The target was a bacterial thioredoxin-dependent peroxiredoxin, an enzyme that reduces peroxides. The site combined a helical face rich in acidic residues, a hydrophobic patch running onto neighbouring strands, and a loop at the chain's end. The binder was a nanobody, numbered here sequentially rather than by an antibody scheme. All structures and binding outcomes below were computed, not measured.

Target sequence: MLKPGDPAPDFELPNADFEVTRLADFTGEKNLVLYFYPKDDTPGCTIEALEFSDLLDEFEKLDTDIVGVSRDNCLSHGNFRDKHGLTIRLVSDIDGTLCEDYFVWREKEAHGEKRMGILRSTFIIDKAGKIAHAIYDVKPK

Starting nanobody, the first reference: QVQLVESGGGLVQPGRSLRLSCAASGYSGIILLMAWYRQAPGKQRELVASILLEEFQQYADSVKGRFTISRDNGKNTVYLQMNSLKPEDTAVYYCNVNNRTYWGQGTQVTVSS

Structure prediction before any mutation:
């Protein structure tokens, strides 16, 4: 599991506008909130994305950008963003490599069944590219 | 419905300390920002301290170095440790979550010799 002081695992992933977003886009310039959520356009994930979007000004005061990660494709991210008016960036981890590098691809149990999924988690990466804070198993509601 | 319950206020002499707590319940969603505000008689409510994502803390200049904000995510509880209290800290203290417009009754802090 990632802890404060660890180097943040690198990424280069497409976003909802079909452009590449990289960790290097932030290193040396801004802090980054990188948060992982299970799936576009589900109730808990929608509430979380809206809460981050509603507080974007507070993050900007702290020289901090926000990027959301799920395994949904770029088209799904675009529809999710546009449907809800989200103001944060979303990137597609189609093959799940970023989720695995952050230790958020976990066995989960729902309705008596076990399956792999994204453990809702939030990370703060400082301007030096190191993990400043890691919050695993964030529970909405 | 969201409920905010502040506690820990009281009457203390200058230079003493108090620890405030606020429990948030009934909030639908994720609490990203918790904050303490205060309001003295005849004045506007002002931000005292805030904590964003358990990591980023901000303080009003008048309390910087004397007050410390913290939170307990397991209980959605925010705390304000108030050291070296001054008469000008006298106010009703309120907590707030995610910059929403609902408030509790607050807790009175009175600093007087």
């Amino acid at each position: 599991m990632l802890k404060p002081g660890d180097p943040a695992p690198d990424f280069e992933l497409p976003n909802a506008d079909f452009e590449v977003t990289r960790l290097a886009d932030f290193t040396g310039e801004k802090n980054l909130v990188l948060y992982f959520y299970p799936k576009d356009d589900t109730p808990g994930c929608t509430i979380e994305a809206l809460e981050f979007s509603d507080l974007l000004d507070e993050f900007e005061k702290l020289d901090t950008d926000i990027v959301g990660v799920s395994r949904d494709n770029c088209l799904s991210h675009g529809n999710f963003r546009d449907k809800h008016g989200l103001t944060i960036r979303l990137v597609s981890d189609i093959d799940g490599t970023l989720c695995e590098d952050y230790f958020v691809w976990r066995e989960k149990e729902a309705h008596g069944e076990k399956r792999m999924g994204i453990l809702r988690s939030t990370f703060i990466i400082d301007k030096a590219g190191k993990i400043a804070h890691a919050i695993y198993d964030v529970k909405p509601k | 419905q969201v409920q905010l319950v502040e506690s820990g206020g009281g009457l203390v002499q200058p230079g003493r300390s108090l620890r405030l707590s606020c429990a948030a319940s009934g909030y639908s969603g994720i609490i990203l920002l918790m904050a303490w505000y205060r309001q003295a008689p005849g004045k506007q409510r002002e931000l005292v301290a805030s904590i964003l994502l358990e990591e980023f803390q901000q303080y009003a200049d008048s309390v910087k170095g004397r007050f410390t904000i913290s939170r307990d995510n397991g209980k959605n509880t925010v705390y304000l440790q108030m050291n070296s209290l001054k008469p000008e800290d006298t106010a009703v203290y309120y907590c707030n979550v995610n910059n929403r417009t609902y408030w509790g009754q607050g807790t009175q802090v009175t600093v007087s010799s």

## Candidate 1

The edits p.Ile30Tyr and p.Leu33Met were predicted to weaken binding sharply. In CDR1, Ile30 had rested against target Glu48, Val138 and Pro140, its backbone hydrogen-bonded to Glu51. Tyrosine gave these up for target Ile135. Met33 kept leucine's contacts, so suspicion fell on position 30.

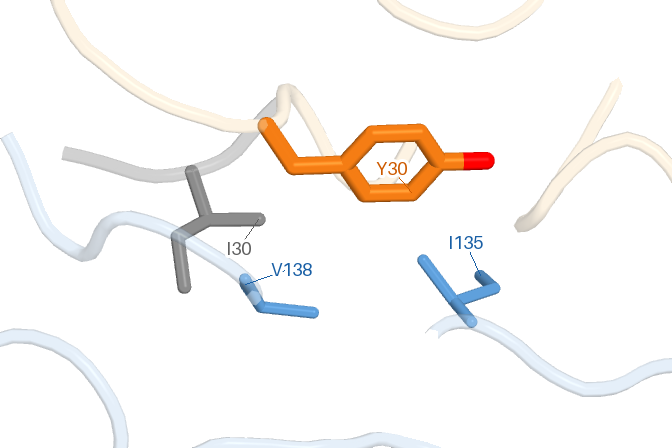
The p.Ile30Tyr edit near target Ile135 and Val138, old binder overlaid on the new pose, with the old side chain gray, the new orange and target residues blue. Here and below, any dashes link polar atoms that lie close in one sampled model; some don't hold up in repeat predictions, and the text doesn't count them.

## Candidate 2

With p.Leu53Phe and p.Asn98Arg, the design ranked far lower. CDR2's Leu53 had nestled among target Val33, Phe52, Phe59, Thr122 and Ile124. The bulkier ring lay against Ile124, His133 and Ile135 instead, perhaps unable to fit. CDR3's Arg98 traded contact with target Leu55 for a salt bridge to Glu51, but the binder shifted and CDR1 lost contacts.

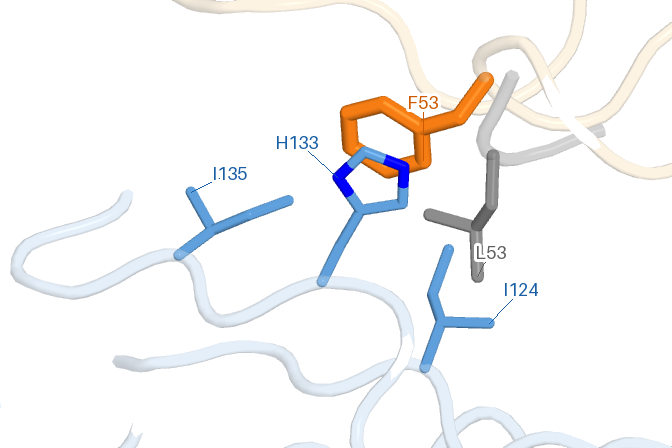
Overlaid view of p.Leu53Phe near target Ile124, His133 and Ile135.

## Candidate 3

Combining p.Tyr27Lys with p.Phe56Tyr also ranked much lower. Lys27 lost tyrosine's hydrogen bond to target Glu51, while the more polar Tyr56 left target Leu62 and Ile124 for Asn31. The binder moved, pulling its Ile30 off target Glu48, Val138 and Pro140.

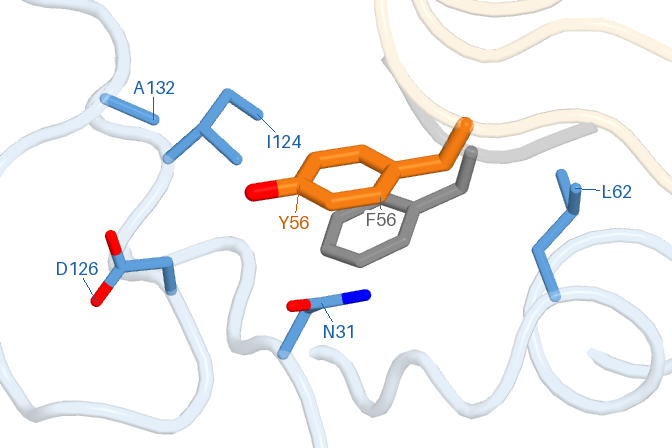
Overlaid view of p.Phe56Tyr near target Asn31, Leu62 and Ile124.

## Candidate 4

The pair p.Ser28Ile and p.Leu33Met was predicted to strengthen binding and became the reference. The contacts did not explain why: position 28 still only grazed the target, and Met33 lay against target Leu55 and Glu58 as leucine had. Methionine's presence here pointed further to Tyr30 as the first candidate's problem.

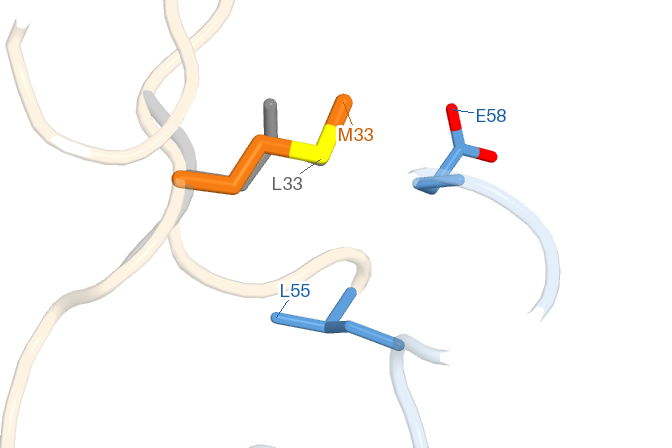
The p.Leu33Met edit beside target Leu55 and Glu58.

## Candidate 5

Introducing p.Gly29Tyr and p.Leu32Pro ranked far lower, and no reliable binding arrangement emerged. Gly29 had made a backbone hydrogen bond with target Lys141, and Leu32 had covered target Glu51, Phe52 and Leu55. Proline restricts the backbone and could have distorted CDR1, though tyrosine's bulk might also have mattered.

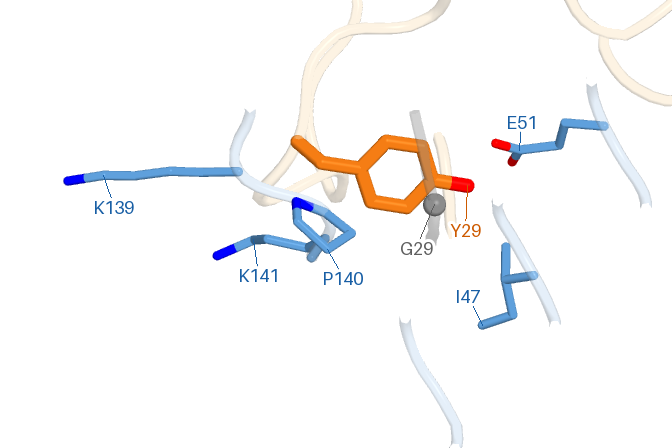
The p.Gly29Tyr variant laid onto the earlier pose, near target Ile47, Glu51 and Lys141.

## Candidate 6

The edits p.Ile30Phe and p.Glu55Ile ranked higher, and both were carried forward. Phe30 kept isoleucine's contacts and added target Ile47, Arg120 and Lys139. Lacking tyrosine's hydroxyl, this ring may have been easier to bury. Ile55 met target Ile124 and His133 as glutamate had, but without a charge beside the hydrophobic patch. Either edit could have helped.

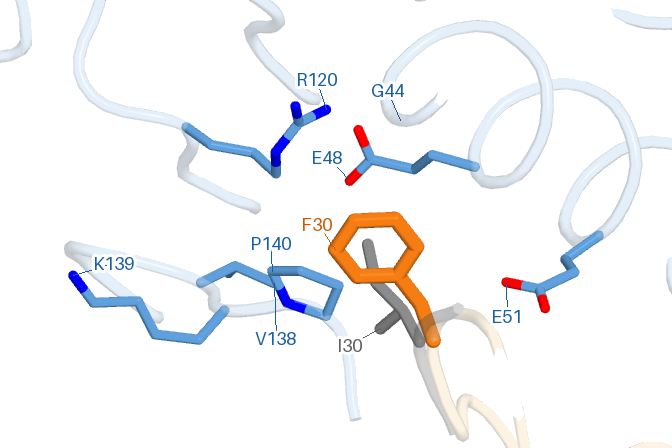
The p.Ile30Phe edit among target Glu48, Arg120, Val138 and Pro140.

## Candidate 7

Predicted binding weakened greatly with p.Leu32Pro and p.Phe56Val. The model could not place the binder with confidence, as in the earlier Pro32 design, making proline the likely cause. Shrinking Phe56, which had touched target Leu62 and Ile124, may have added to the damage.

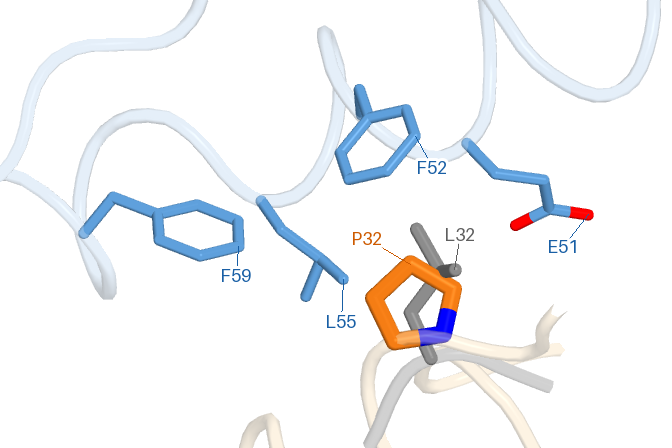
The p.Leu32Pro edit with target Glu51, Phe52 and Leu55.

## Candidate 8

A design carrying p.Gly29Phe and p.Gln58Arg ranked far below the reference. Phe29 preserved the backbone bond to target Lys141, and Arg58 still touched target Leu62. However, arginine placed a positive charge near target Lys61. Repulsion was a plausible cause, although the ring at 29 could not be ruled out.

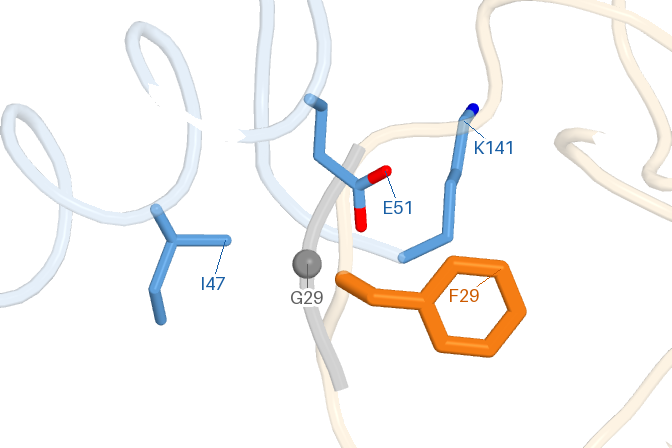
The p.Gly29Phe edit near target Ile47, Glu51 and Lys141.

## Candidate 9

Together, p.Ile28Leu and p.Phe30Ser were predicted to weaken binding substantially. Position 28 remained peripheral. Ser30 retained the backbone bond to target Glu51 but lost all the ring's packing, suggesting that this bond alone was not enough.

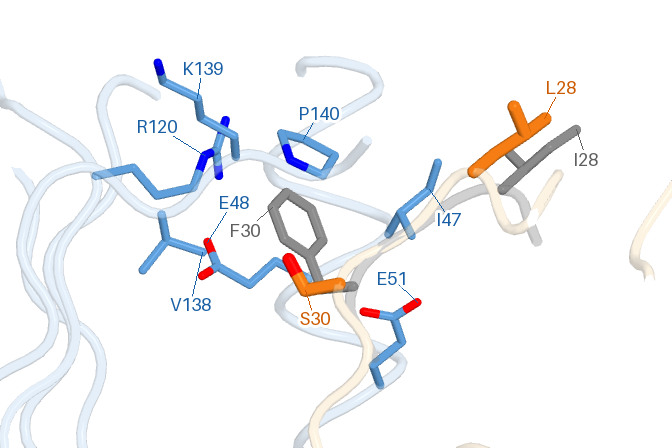
The p.Phe30Ser and p.Ile28Leu edits near target Ile47, Glu48, Val138 and Pro140.

## Candidate 10

The ranking hardly moved with p.Leu53Ile and p.Arg100Leu, so the reference stayed. Ile53 lost target Val33 and Thr122 but held Phe52, Phe59 and Ile124, apparently enough of the hydrophobic patch. Leu100 gave up arginine's salt bridge to target Asp54, hinting that it was dispensable.

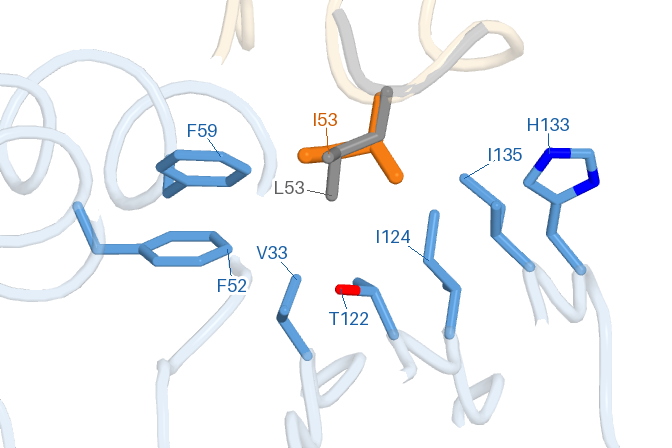
The p.Leu53Ile edit among target Phe52, Phe59 and Ile124.

## Candidate 11

Pairing p.Tyr27Arg with p.Leu53Ile left predicted binding essentially unchanged, and neither was kept. Ile53 packed as in the previous candidate. Arg27 lost the hydrogen bond to target Glu51 and merely brushed Lys141, while the binder's Gly74 gained a backbone bond to that lysine, possibly compensating.

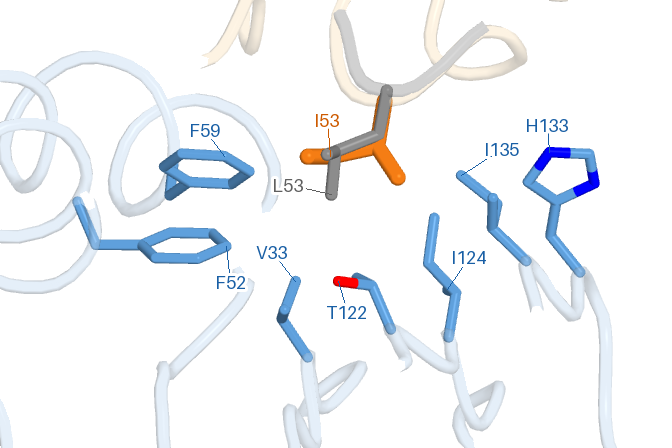
The p.Leu53Ile edit with target Val33, Phe52, Phe59 and Ile124.

## Candidate 12

With p.Phe56Leu and p.Arg100Lys, the design ranked higher and became the reference. Leu56 kept target Ile124 and exchanged Leu62 for Phe59, perhaps fitting the patch more snugly. Lys100 scarcely reached target Asp54, where arginine had formed a salt bridge. That made leucine the likelier contributor, though it was not tested alone.

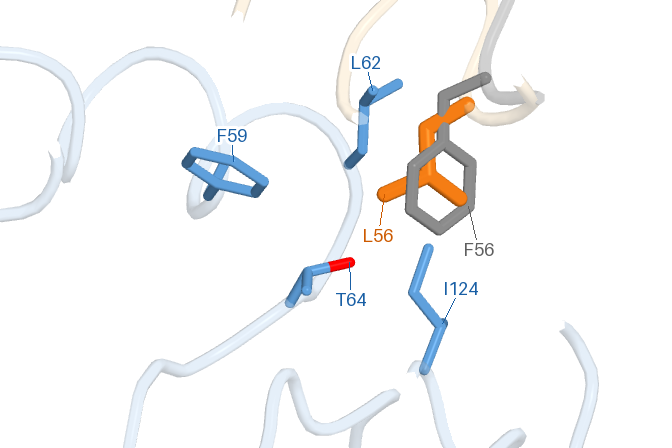
The p.Phe56Leu edit beside target Phe59, Leu62 and Ile124.

## Candidate 13

The edits p.Leu32Met and p.Ile55Asn ranked about level and were not adopted. Flexible, hydrophobic Met32 preserved leucine's contacts and added target Glu48. Asn55 held target Ile124 and His133 but lost Ala132, suggesting that this position could accept a polar side chain.

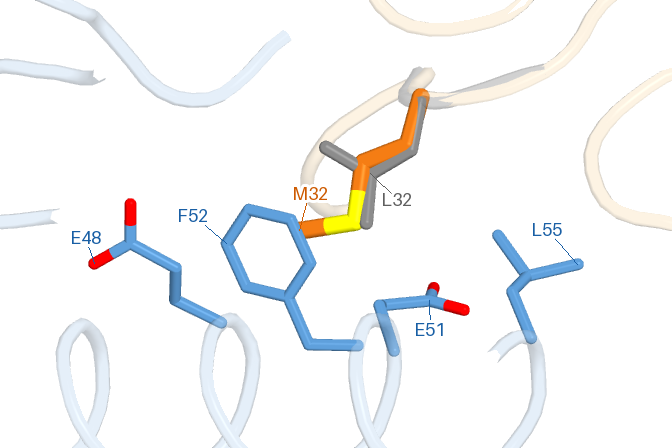
The p.Leu32Met edit against target Glu48, Glu51, Phe52 and Leu55.

## Candidate 14

A large drop in rank followed p.Gly29Leu and p.Ile55Gly. Leu29 touched target Ile47 and Glu48, but the backbone bond to Lys141 disappeared, as did the binder's Tyr27 contacts with target Glu51. Gly55, having no side chain, lost its hold on target Ile124, Ala132 and His133. Both loops had given something up.

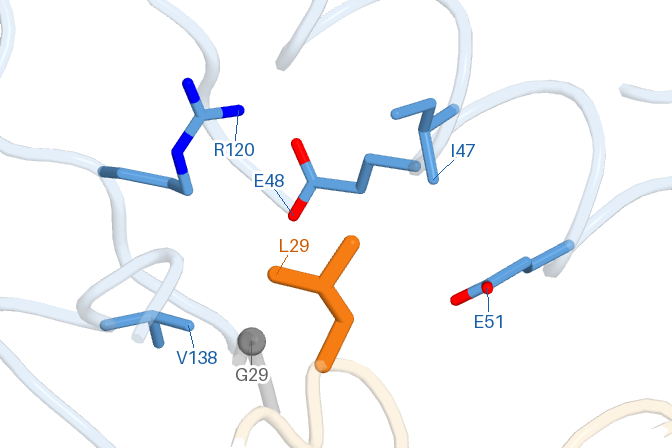
Overlaid view of p.Gly29Leu near target Ile47, Glu48 and Glu51.

## Candidate 15

The combination of p.Leu56Ile and p.Asn99Phe was predicted to weaken binding severely. Ile56, branching closer to the backbone, kept target Ile124 but lost Phe59. Phe99 could not replace asparagine's hydrogen bond to target Glu58 and hardly met the helix. The binder's Met33 and Leu52 also lost contact with that glutamate.

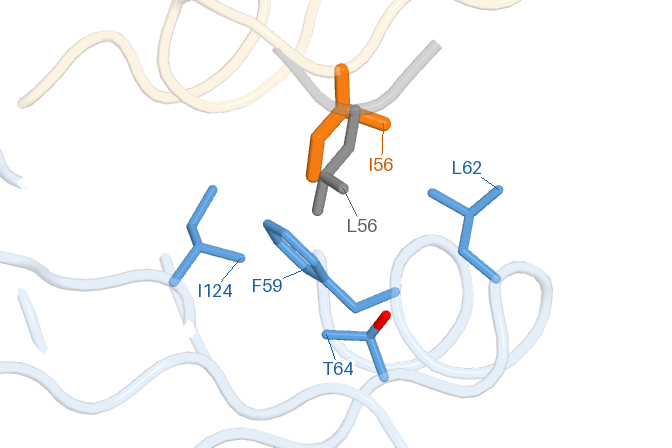
The p.Leu56Ile edit near target Phe59 and Ile124.

## Candidate 16

Neither gain nor loss was evident in the ranking for p.Gly29Met with p.Ile55Phe, and the reference stood. Met29 kept the backbone bond to target Lys141 and added packing on Ile47 and Pro140, although the binder's Tyr27 lost target Glu51. Phe55 matched isoleucine's contacts. Glycine was therefore not strictly required at 29.

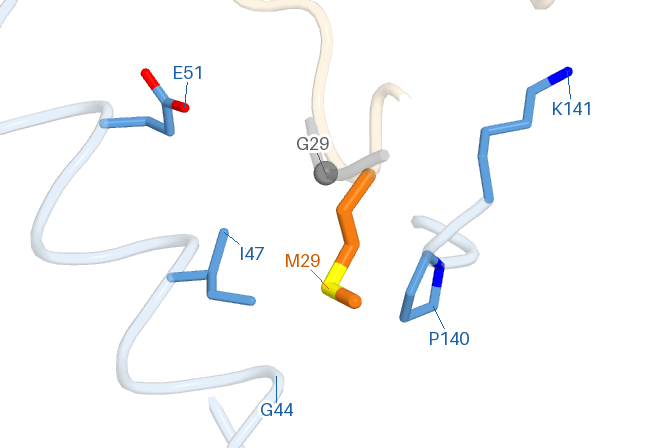
The p.Gly29Met edit near target Ile47, Pro140 and Lys141.

## Candidate 17

The edits p.Phe30Asn and p.Leu56Phe ranked far lower. Like serine, Asn30 retained only the backbone bond to target Glu51. Phe56 returned from target Phe59 to Leu62 while keeping Ile124. Since earlier references had carried Phe56, the lost packing at 30 probably explained most of the fall.

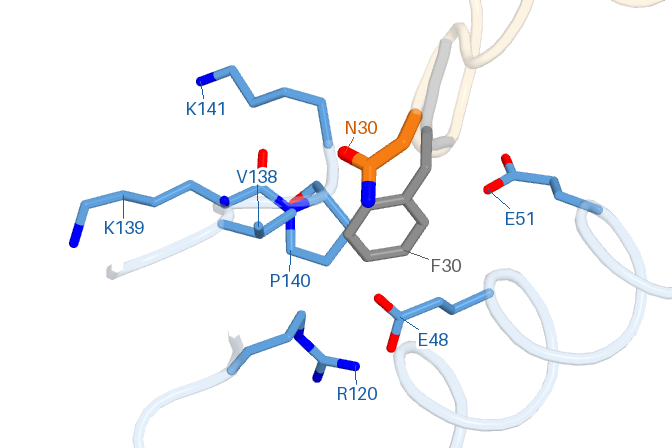
The p.Phe30Asn edit near target Glu48, Glu51, Val138 and Pro140.

## What the predictions favored

Candidate 12 was the best design, ranking far above the start with a confidently modelled interface. It carried p.Ser28Ile, p.Ile30Phe, p.Leu33Met, p.Glu55Ile, p.Phe56Leu and p.Arg100Lys.

Final nanobody: QVQLVESGGGLVQPGRSLRLSCAASGYIGFILMMAWYRQAPGKQRELVASILLEILQQYADSVKGRFTISRDNGKNTVYLQMNSLKPEDTAVYYCNVNNKTYWGQGTQVTVSS

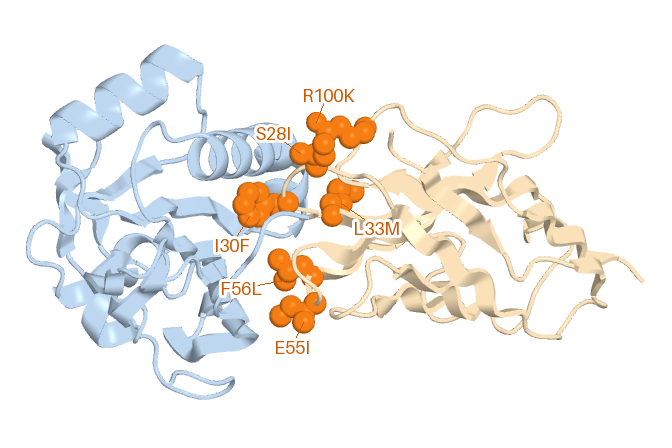
The final complex, target pale blue and binder pale orange, with side chains changed from the start as orange spheres.

The predictions favored two hydrophobic anchors on the binder. In CDR1, Phe30 packed between the target's helix and terminal loop, supported by leucine or methionine at 32. In CDR2, leucine or isoleucine at 53 and leucine at 56 covered target Phe59 and Ile124. Binder position 55 accepted varied side chains that reached target Ile124 and His133. Hydrogen bonds from the binder's position 29 backbone to target Lys141, and from its Asn99 to target Glu58, appeared worth preserving; the salt bridge from position 100 seemed optional.

Because edits came in pairs, the warnings remained inferences. The best supported were against proline at binder position 32 and small polar residues at 30. Tyrosine at 30, phenylalanine at 53 or 99, glycine at 55 and a positive charge near target Lys61 also looked worth avoiding.